The surface this nanobody covers has two parts: a helix whose acidic side chains give way to a histidine, a tryptophan and an alanine, and a nearby loop with exposed backbone and an arginine at its edge. Both belong to an AlpA family phage regulatory protein from Chromatiaceae.

Target: MHTPATPRRYLRERALAEHLSVHRSTLRRWVARGLMPAPIRLGLRTVVWDAEEIEHWQAARAAAPRGQPE

Starting nanobody: QVQLVESGGGSVQAGGSLRLSCVASGDTYAIRTMGWFRQAPGKEREGVAALDTRSGSTYYADSVKGRFTVSLDNAKNTVYLQMNSLKPEDTALYYCAAGFGVVSKSYTEEQVGYWGQGTQVTVSA

Structure prediction before any mutation:
Amino acid sequence: MHTPATPRRYLRERALAEHLSVHRSTLRRWVARGLMPAPIRLGLRTVVWDAEEIEHWQAARAAAPRGQPE
Amino acid sequence: QVQLVESGGGSVQAGGSLRLSCVASGDTYAIRTMGWFRQAPGKEREGVAALDTRSGSTYYADSVKGRFTVSLDNAKNTVYLQMNSLKPEDTALYYCAAGFGVVSKSYTEEQVGYWGQGTQVTVSA
Repeated sequence: MHTPATPRRYLRERALAEHLSVHRSTLRRWVARGLMPAPIRLGLRTVVWDAEEIEHWQAARAAAPRGQPE
Repeated sequence: QVQLVESGGGSVQAGGSLRLSCVASGDTYAIRTMGWFRQAPGKEREGVAALDTRSGSTYYADSVKGRFTVSLDNAKNTVYLQMNSLKPEDTALYYCAAGFGVVSKSYTEEQVGYWGQGTQVTVSA
């Protein structure tokens, strides 16, 4: 039996920055340092994040001992 | 949640080889990087090797380059660390690690989302 696929939801950089309450440059720095999910390139100049990956990452960070975000 | 279980640790003479295994289970959807850290007595835990599960790109600490190889069997959700030409200074508790981001310059604990329990490697002179 084949489970139906859930439609992927994507977040653009501005929307993700607002969601996390950080500046877009902070997102880029976090990605470069490997601290969060990397973006997906959908086209030549179009990059997005998989919303489910962000949710998994946030859930894992919420369960960790309290610490400084990078 | 993701659980990581290491195996394959043990004792070996210098110059010998060991192969560590780490099986990942649970919700691995968002895991991008799997790799290994180690902690020698009296030292801080350090990143040893990492593998990007999507691209296959690898990272190695300078102290293990050319001697250690990280690899992945996607069908078994298992990451391996082949350790050759072992030295007494490789003696440590080795931890499997899984993270959400891509490793480039360094492999640090801040990048880790899930840890295994550790497996001991002891290299005698």

Every structure and binding outcome here was computed, not measured. Residues are numbered sequentially along each chain, without an antibody scheme.

At the start, the binder's CDR1 met the helix through D27, Y29 and A30. In its CDR3, F100 lay between helix and loop, while E110 and Q111 reached the target's R33.

## Round 1: V102I+Q111N

With V102I+Q111N in CDR3, the nanobody was predicted to bind more tightly. V102 had only grazed the target's loop, whereas the larger isoleucine packed against its A38. Q111 had hydrogen-bonded to the backbone of target R33, and the shorter asparagine bonded to that of G34 as well. Either edit could explain the gain, and both were carried forward.

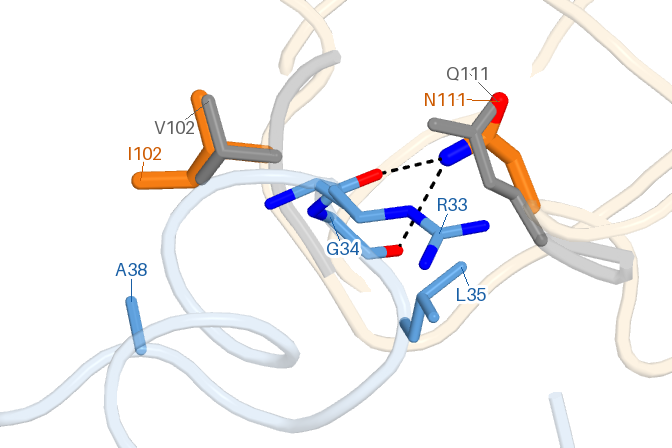
V102I+Q111N beside target R33, G34, L35 and A38, with old side chains gray, new ones orange and target residues blue. Here and below, any dashes link polar atoms that lie close in one sampled model; some don't hold up in repeat predictions, and the text doesn't count them.

## Round 2: A30G+I31N

The CDR1 pair A30G+I31N was expected to give a weaker binder than the best design so far. A30 had rested against target E53 and H56, but glycine only brushed E53. Polar asparagine lost the hydrophobic contact between I31 and target M1. This round alone could not apportion the blame.

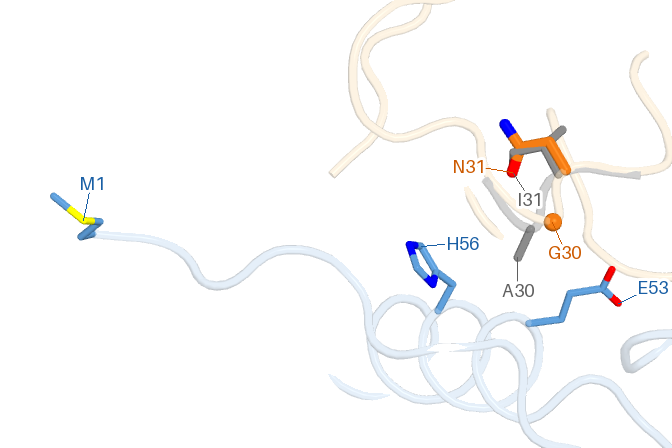
A30G+I31N with target M1, E53 and H56.

## Round 3: I102H

The I102H variant was predicted to bind much more weakly. Histidine gave up the packing on target A38 and only skimmed R33 and G34. An alanine's methyl group probably suits an aliphatic partner better than a polar ring.

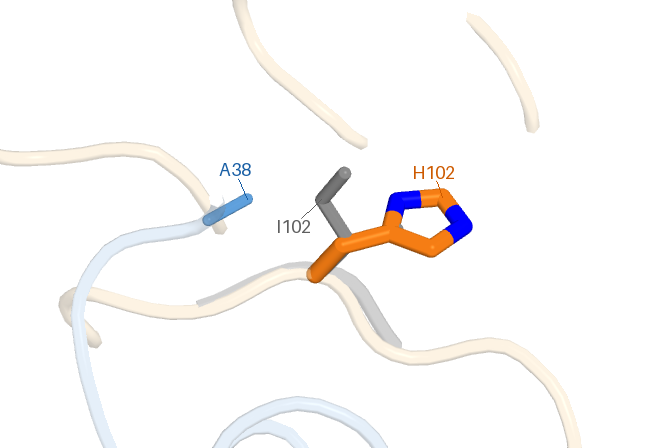
I102H next to target A38.

## Round 4: Y114N

Y114N, at the end of CDR3, weakened predicted binding. Tyrosine had lightly touched target A60, while asparagine found no lasting partner. Binder Y29 gained contact with target H2, but these small shifts do not clearly explain the result.

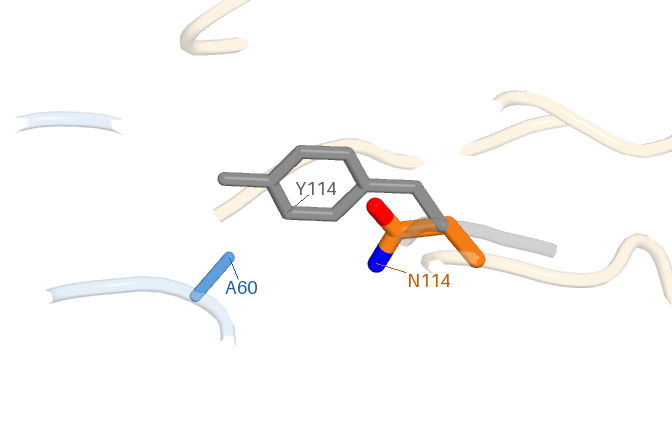
Y114N near target A60.

## Round 5: G101K

G101K was expected to make a far weaker binder. This CDR3 glycine had sat just within reach of target G34 and M36, and with lysine the nanobody could not be placed reliably. There may be no room for a long side chain so near the loop.

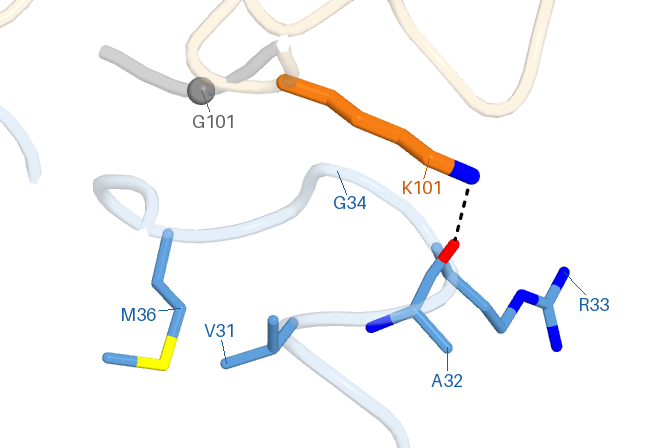
G101K with target V31, A32, R33, G34 and M36.

## Round 6: G101F

With G101F, predicted binding was also much weaker. Glycine's light contact with the loop again gave way to an uncertain pose. Since charged and aromatic replacements both failed, the position probably needs glycine's small size or backbone freedom.

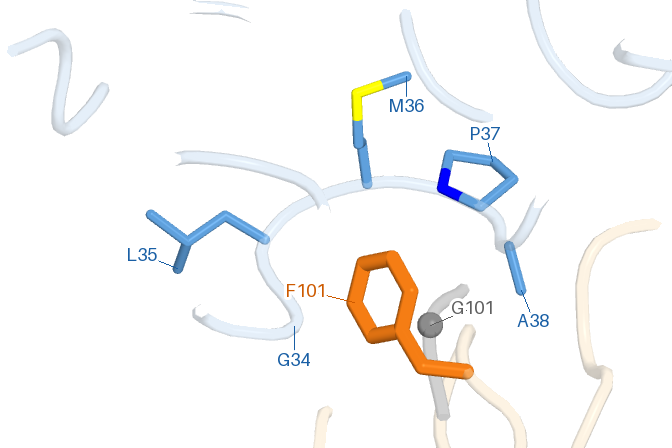
G101F beside the target loop from G34 to A38.

## Round 7: Y29K+I102K

The Y29K+I102K design was predicted to bind far more weakly. Y29 had hydrogen-bonded to target R8 and D50 and packed against P4, D50, E52, E53 and H56, while I102 had covered A38. The double lysine variant had no dependable pose. Lysine might seem a match for the acidic patch, but the paired edits leave its effect there unresolved.

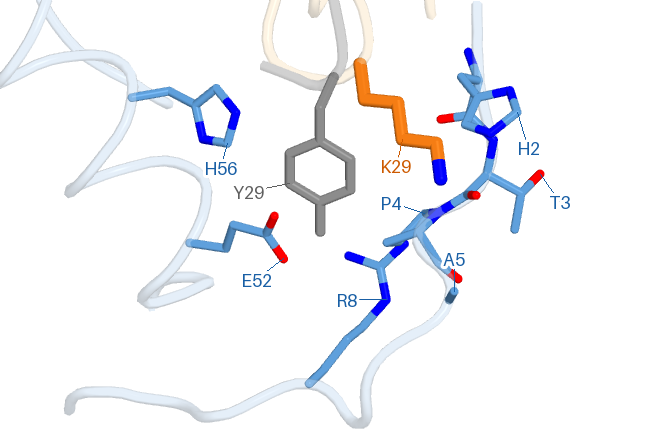
Y29K laid onto the earlier design's pose, near target P4, R8, E52 and H56.

## Round 8: Y29Q+E110M

Y29Q+E110M was expected to yield a weaker binder. Glutamine hydrogen-bonded to target E52 and touched H56, but lost tyrosine's bonds to R8 and D50. Methionine kept E110's packing on target L35 without its salt bridge to R33. The hydrogen bond from binder D27 to target H56 also disappeared, leaving several possible causes.

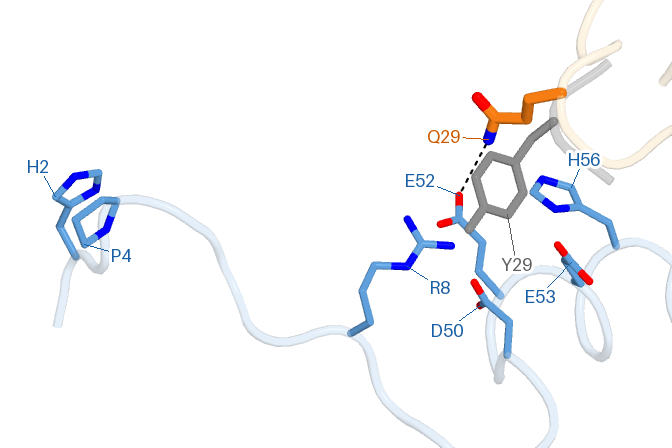
Y29Q among target R8, D50, E52, E53 and H56.

## Round 9: N111I

After N111I, the nanobody was predicted to bind much more weakly. Asparagine had bonded to the backbone of target R33 and G34, and the variant found no convincing placement. Isoleucine's side chain cannot form hydrogen bonds, which likely makes it a poor partner for exposed backbone.

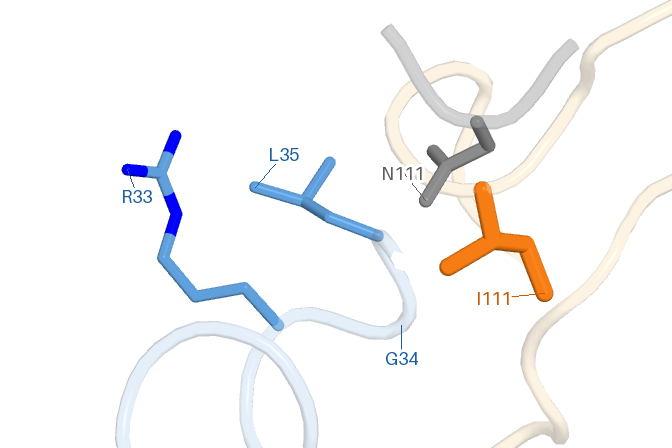
N111I facing target R33, G34 and L35.

## Round 10: A30G

With A30G alone, the design was predicted to bind more tightly, and it became the best design so far. Alanine's packing on target E53 and H56 shrank to a faint touch on E53, and binder E110 lost its packing on target L35. Those losses do not explain a gain, though glycine may let CDR1 settle more comfortably. The result points to I31N as the liability in round 2.

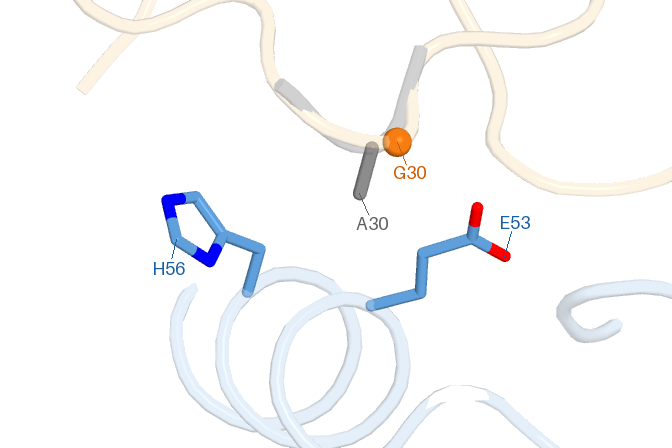
A30G beside target E53 and H56.

## Round 11: I102H+E110L

I102H+E110L was expected to produce a far weaker binder. Histidine again lost the packing on target A38, and leucine traded the R33 salt bridge for glancing contact with target L35 and R61. I102H had been very costly alone, so leucine need not have contributed.

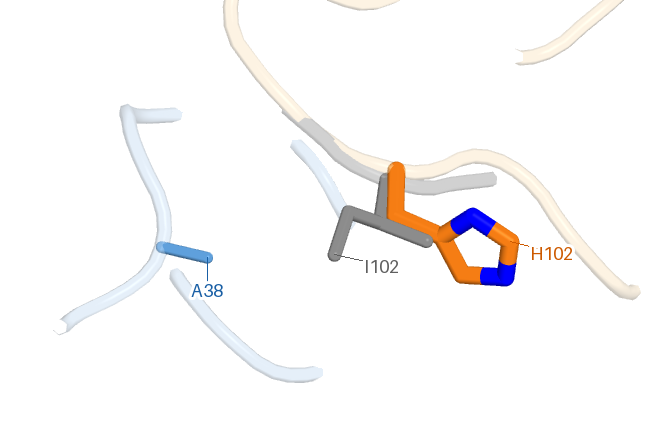
I102H with target A38.

## Round 12: E110I+N111D

Predicted binding fell sharply with E110I+N111D. The original residues had held the side chain of target R33 and the backbone of R33 and G34, whereas the variant had no trustworthy pose. Aspartate lacks asparagine's hydrogen-donating amide, a plausible cause that this pair did not isolate.

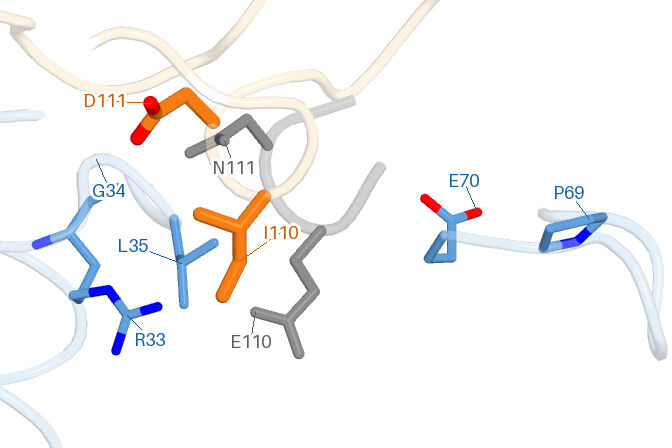
E110I+N111D with target R33, G34, L35, P69 and E70.

## Round 13: Y29H

The Y29H variant was predicted to bind far more weakly. Histidine still lay against target E52, E53 and H56, but lost both the packing and the hydrogen bond with D50. A salt bridge from the binder's CDR2 residue R54 to target E53 went too. Tyrosine's longer reach and hydroxyl appear to matter beyond simply having a ring.

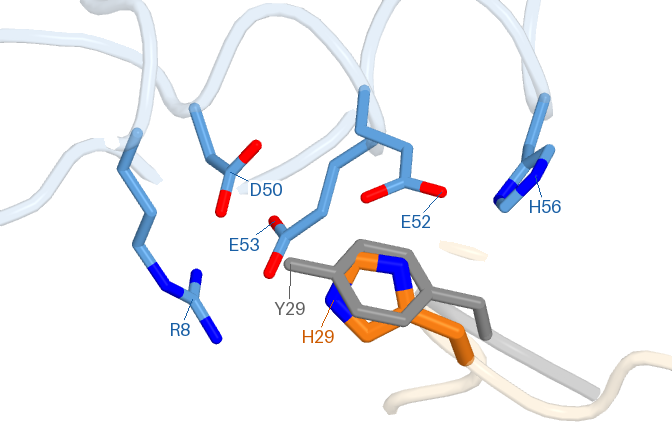
Y29H among target R8, D50, E52, E53 and H56.

## Round 14: E110Q

E110Q left predicted binding about the same and was not kept. Neutral glutamine lost the salt bridge to target R33 and made only passing contact with L35, R61 and E70. That bridge was apparently worth little, as is often true of charge pairs on a protein surface.

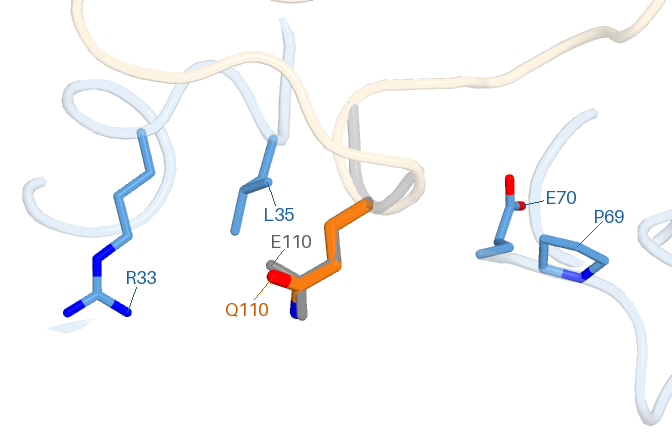
E110Q near target R33, L35, P69 and E70.

## Round 15: Y29L+I102N

Y29L+I102N was expected to be a much weaker binder. Leucine stayed against target E52 and H56 but lost D50 and E53, while asparagine only grazed G34 and A38. Binder S104 gained packing and a backbone hydrogen bond with target R33, evidently too little to compensate. Either edit, or both, could be responsible.

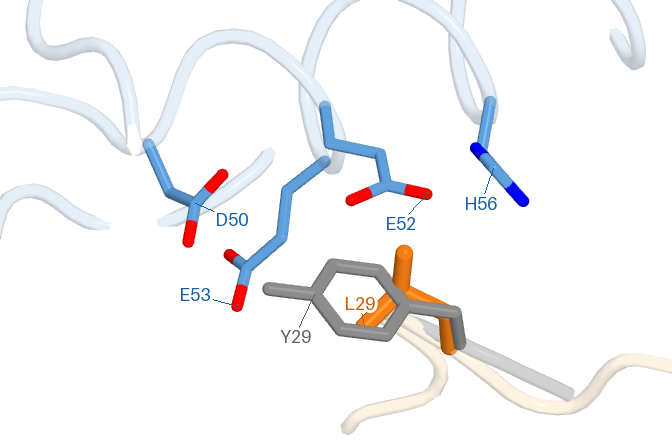
Y29L with target D50, E52, E53 and H56.

## Round 16: G113R

With G113R in CDR3, the nanobody was predicted to bind far more weakly. Glycine had just touched target A60, and arginine left the complex without a reliable arrangement. A large charged side chain may crowd the helix there.

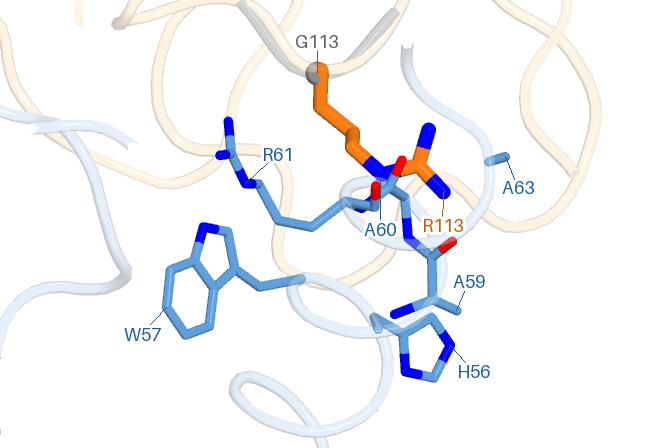
G113R laid onto the earlier design's pose, near target H56, W57, A60 and R61.

## Round 17: F100R

F100R was expected to give a much weaker binder. Phenylalanine had nestled among target P37, H56, W57 and A60, and no credible pose emerged with arginine. This largely nonpolar patch probably favors an aromatic ring and penalizes a buried charge.

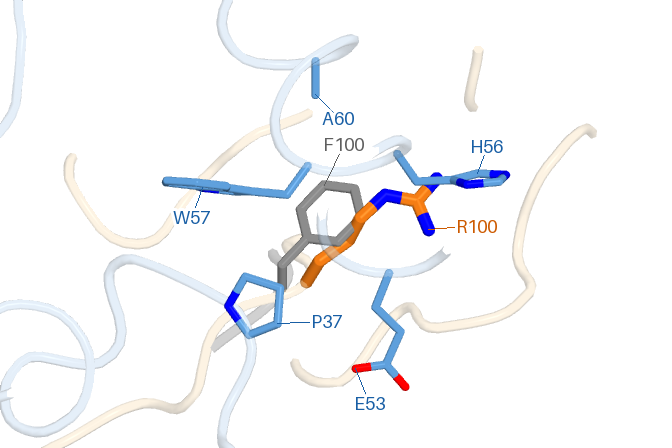
F100R laid onto the earlier design's pose, among target P37, E53, H56, W57 and A60.

## What the target wants

The best design overall was A30G+V102I+N111, where N111 came from the Q111N edit. It had a confidently modelled interface and was predicted to bind more tightly than the start.

Final nanobody: QVQLVESGGGSVQAGGSLRLSCVASGDTYGIRTMGWFRQAPGKEREGVAALDTRSGSTYYADSVKGRFTVSLDNAKNTVYLQMNSLKPEDTALYYCAAGFGIVSKSYTEENVGYWGQGTQVTVSA

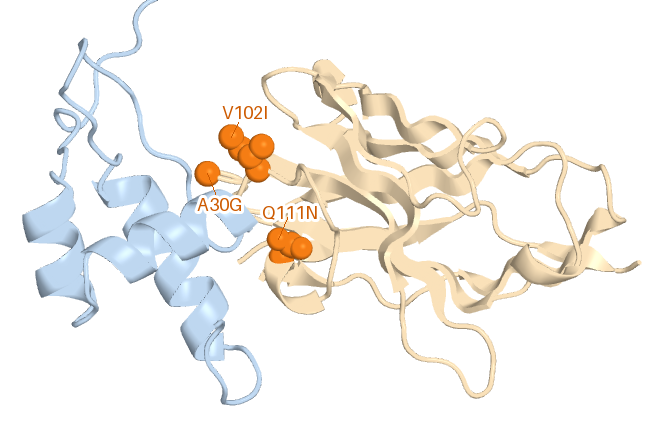
The final complex, with the target pale blue, the binder pale orange and side chains that differ from the start as orange spheres.

Along the target's helix, the predictions favor two aromatic binder residues: Y29, which reaches target D50 with a hydrogen bond, and F100, which fills the patch around target P37 and W57. In support, binder D27 bonds to target H56, binder R54 pairs with target E53, and binder Y114 rests on target A60.

Along the target's loop, they favor an aliphatic side chain at binder position 102 against A38, and a small amide at binder position 111 for the backbone of R33 and G34. The charge on binder E110 appears dispensable.

They also favor glycine over alanine at binder position 30, with I31 retained. They disfavor bulk at binder G101 and G113, polar or charged replacements for F100 and I102, and giving up the hydrogen bonds of Y29 or N111.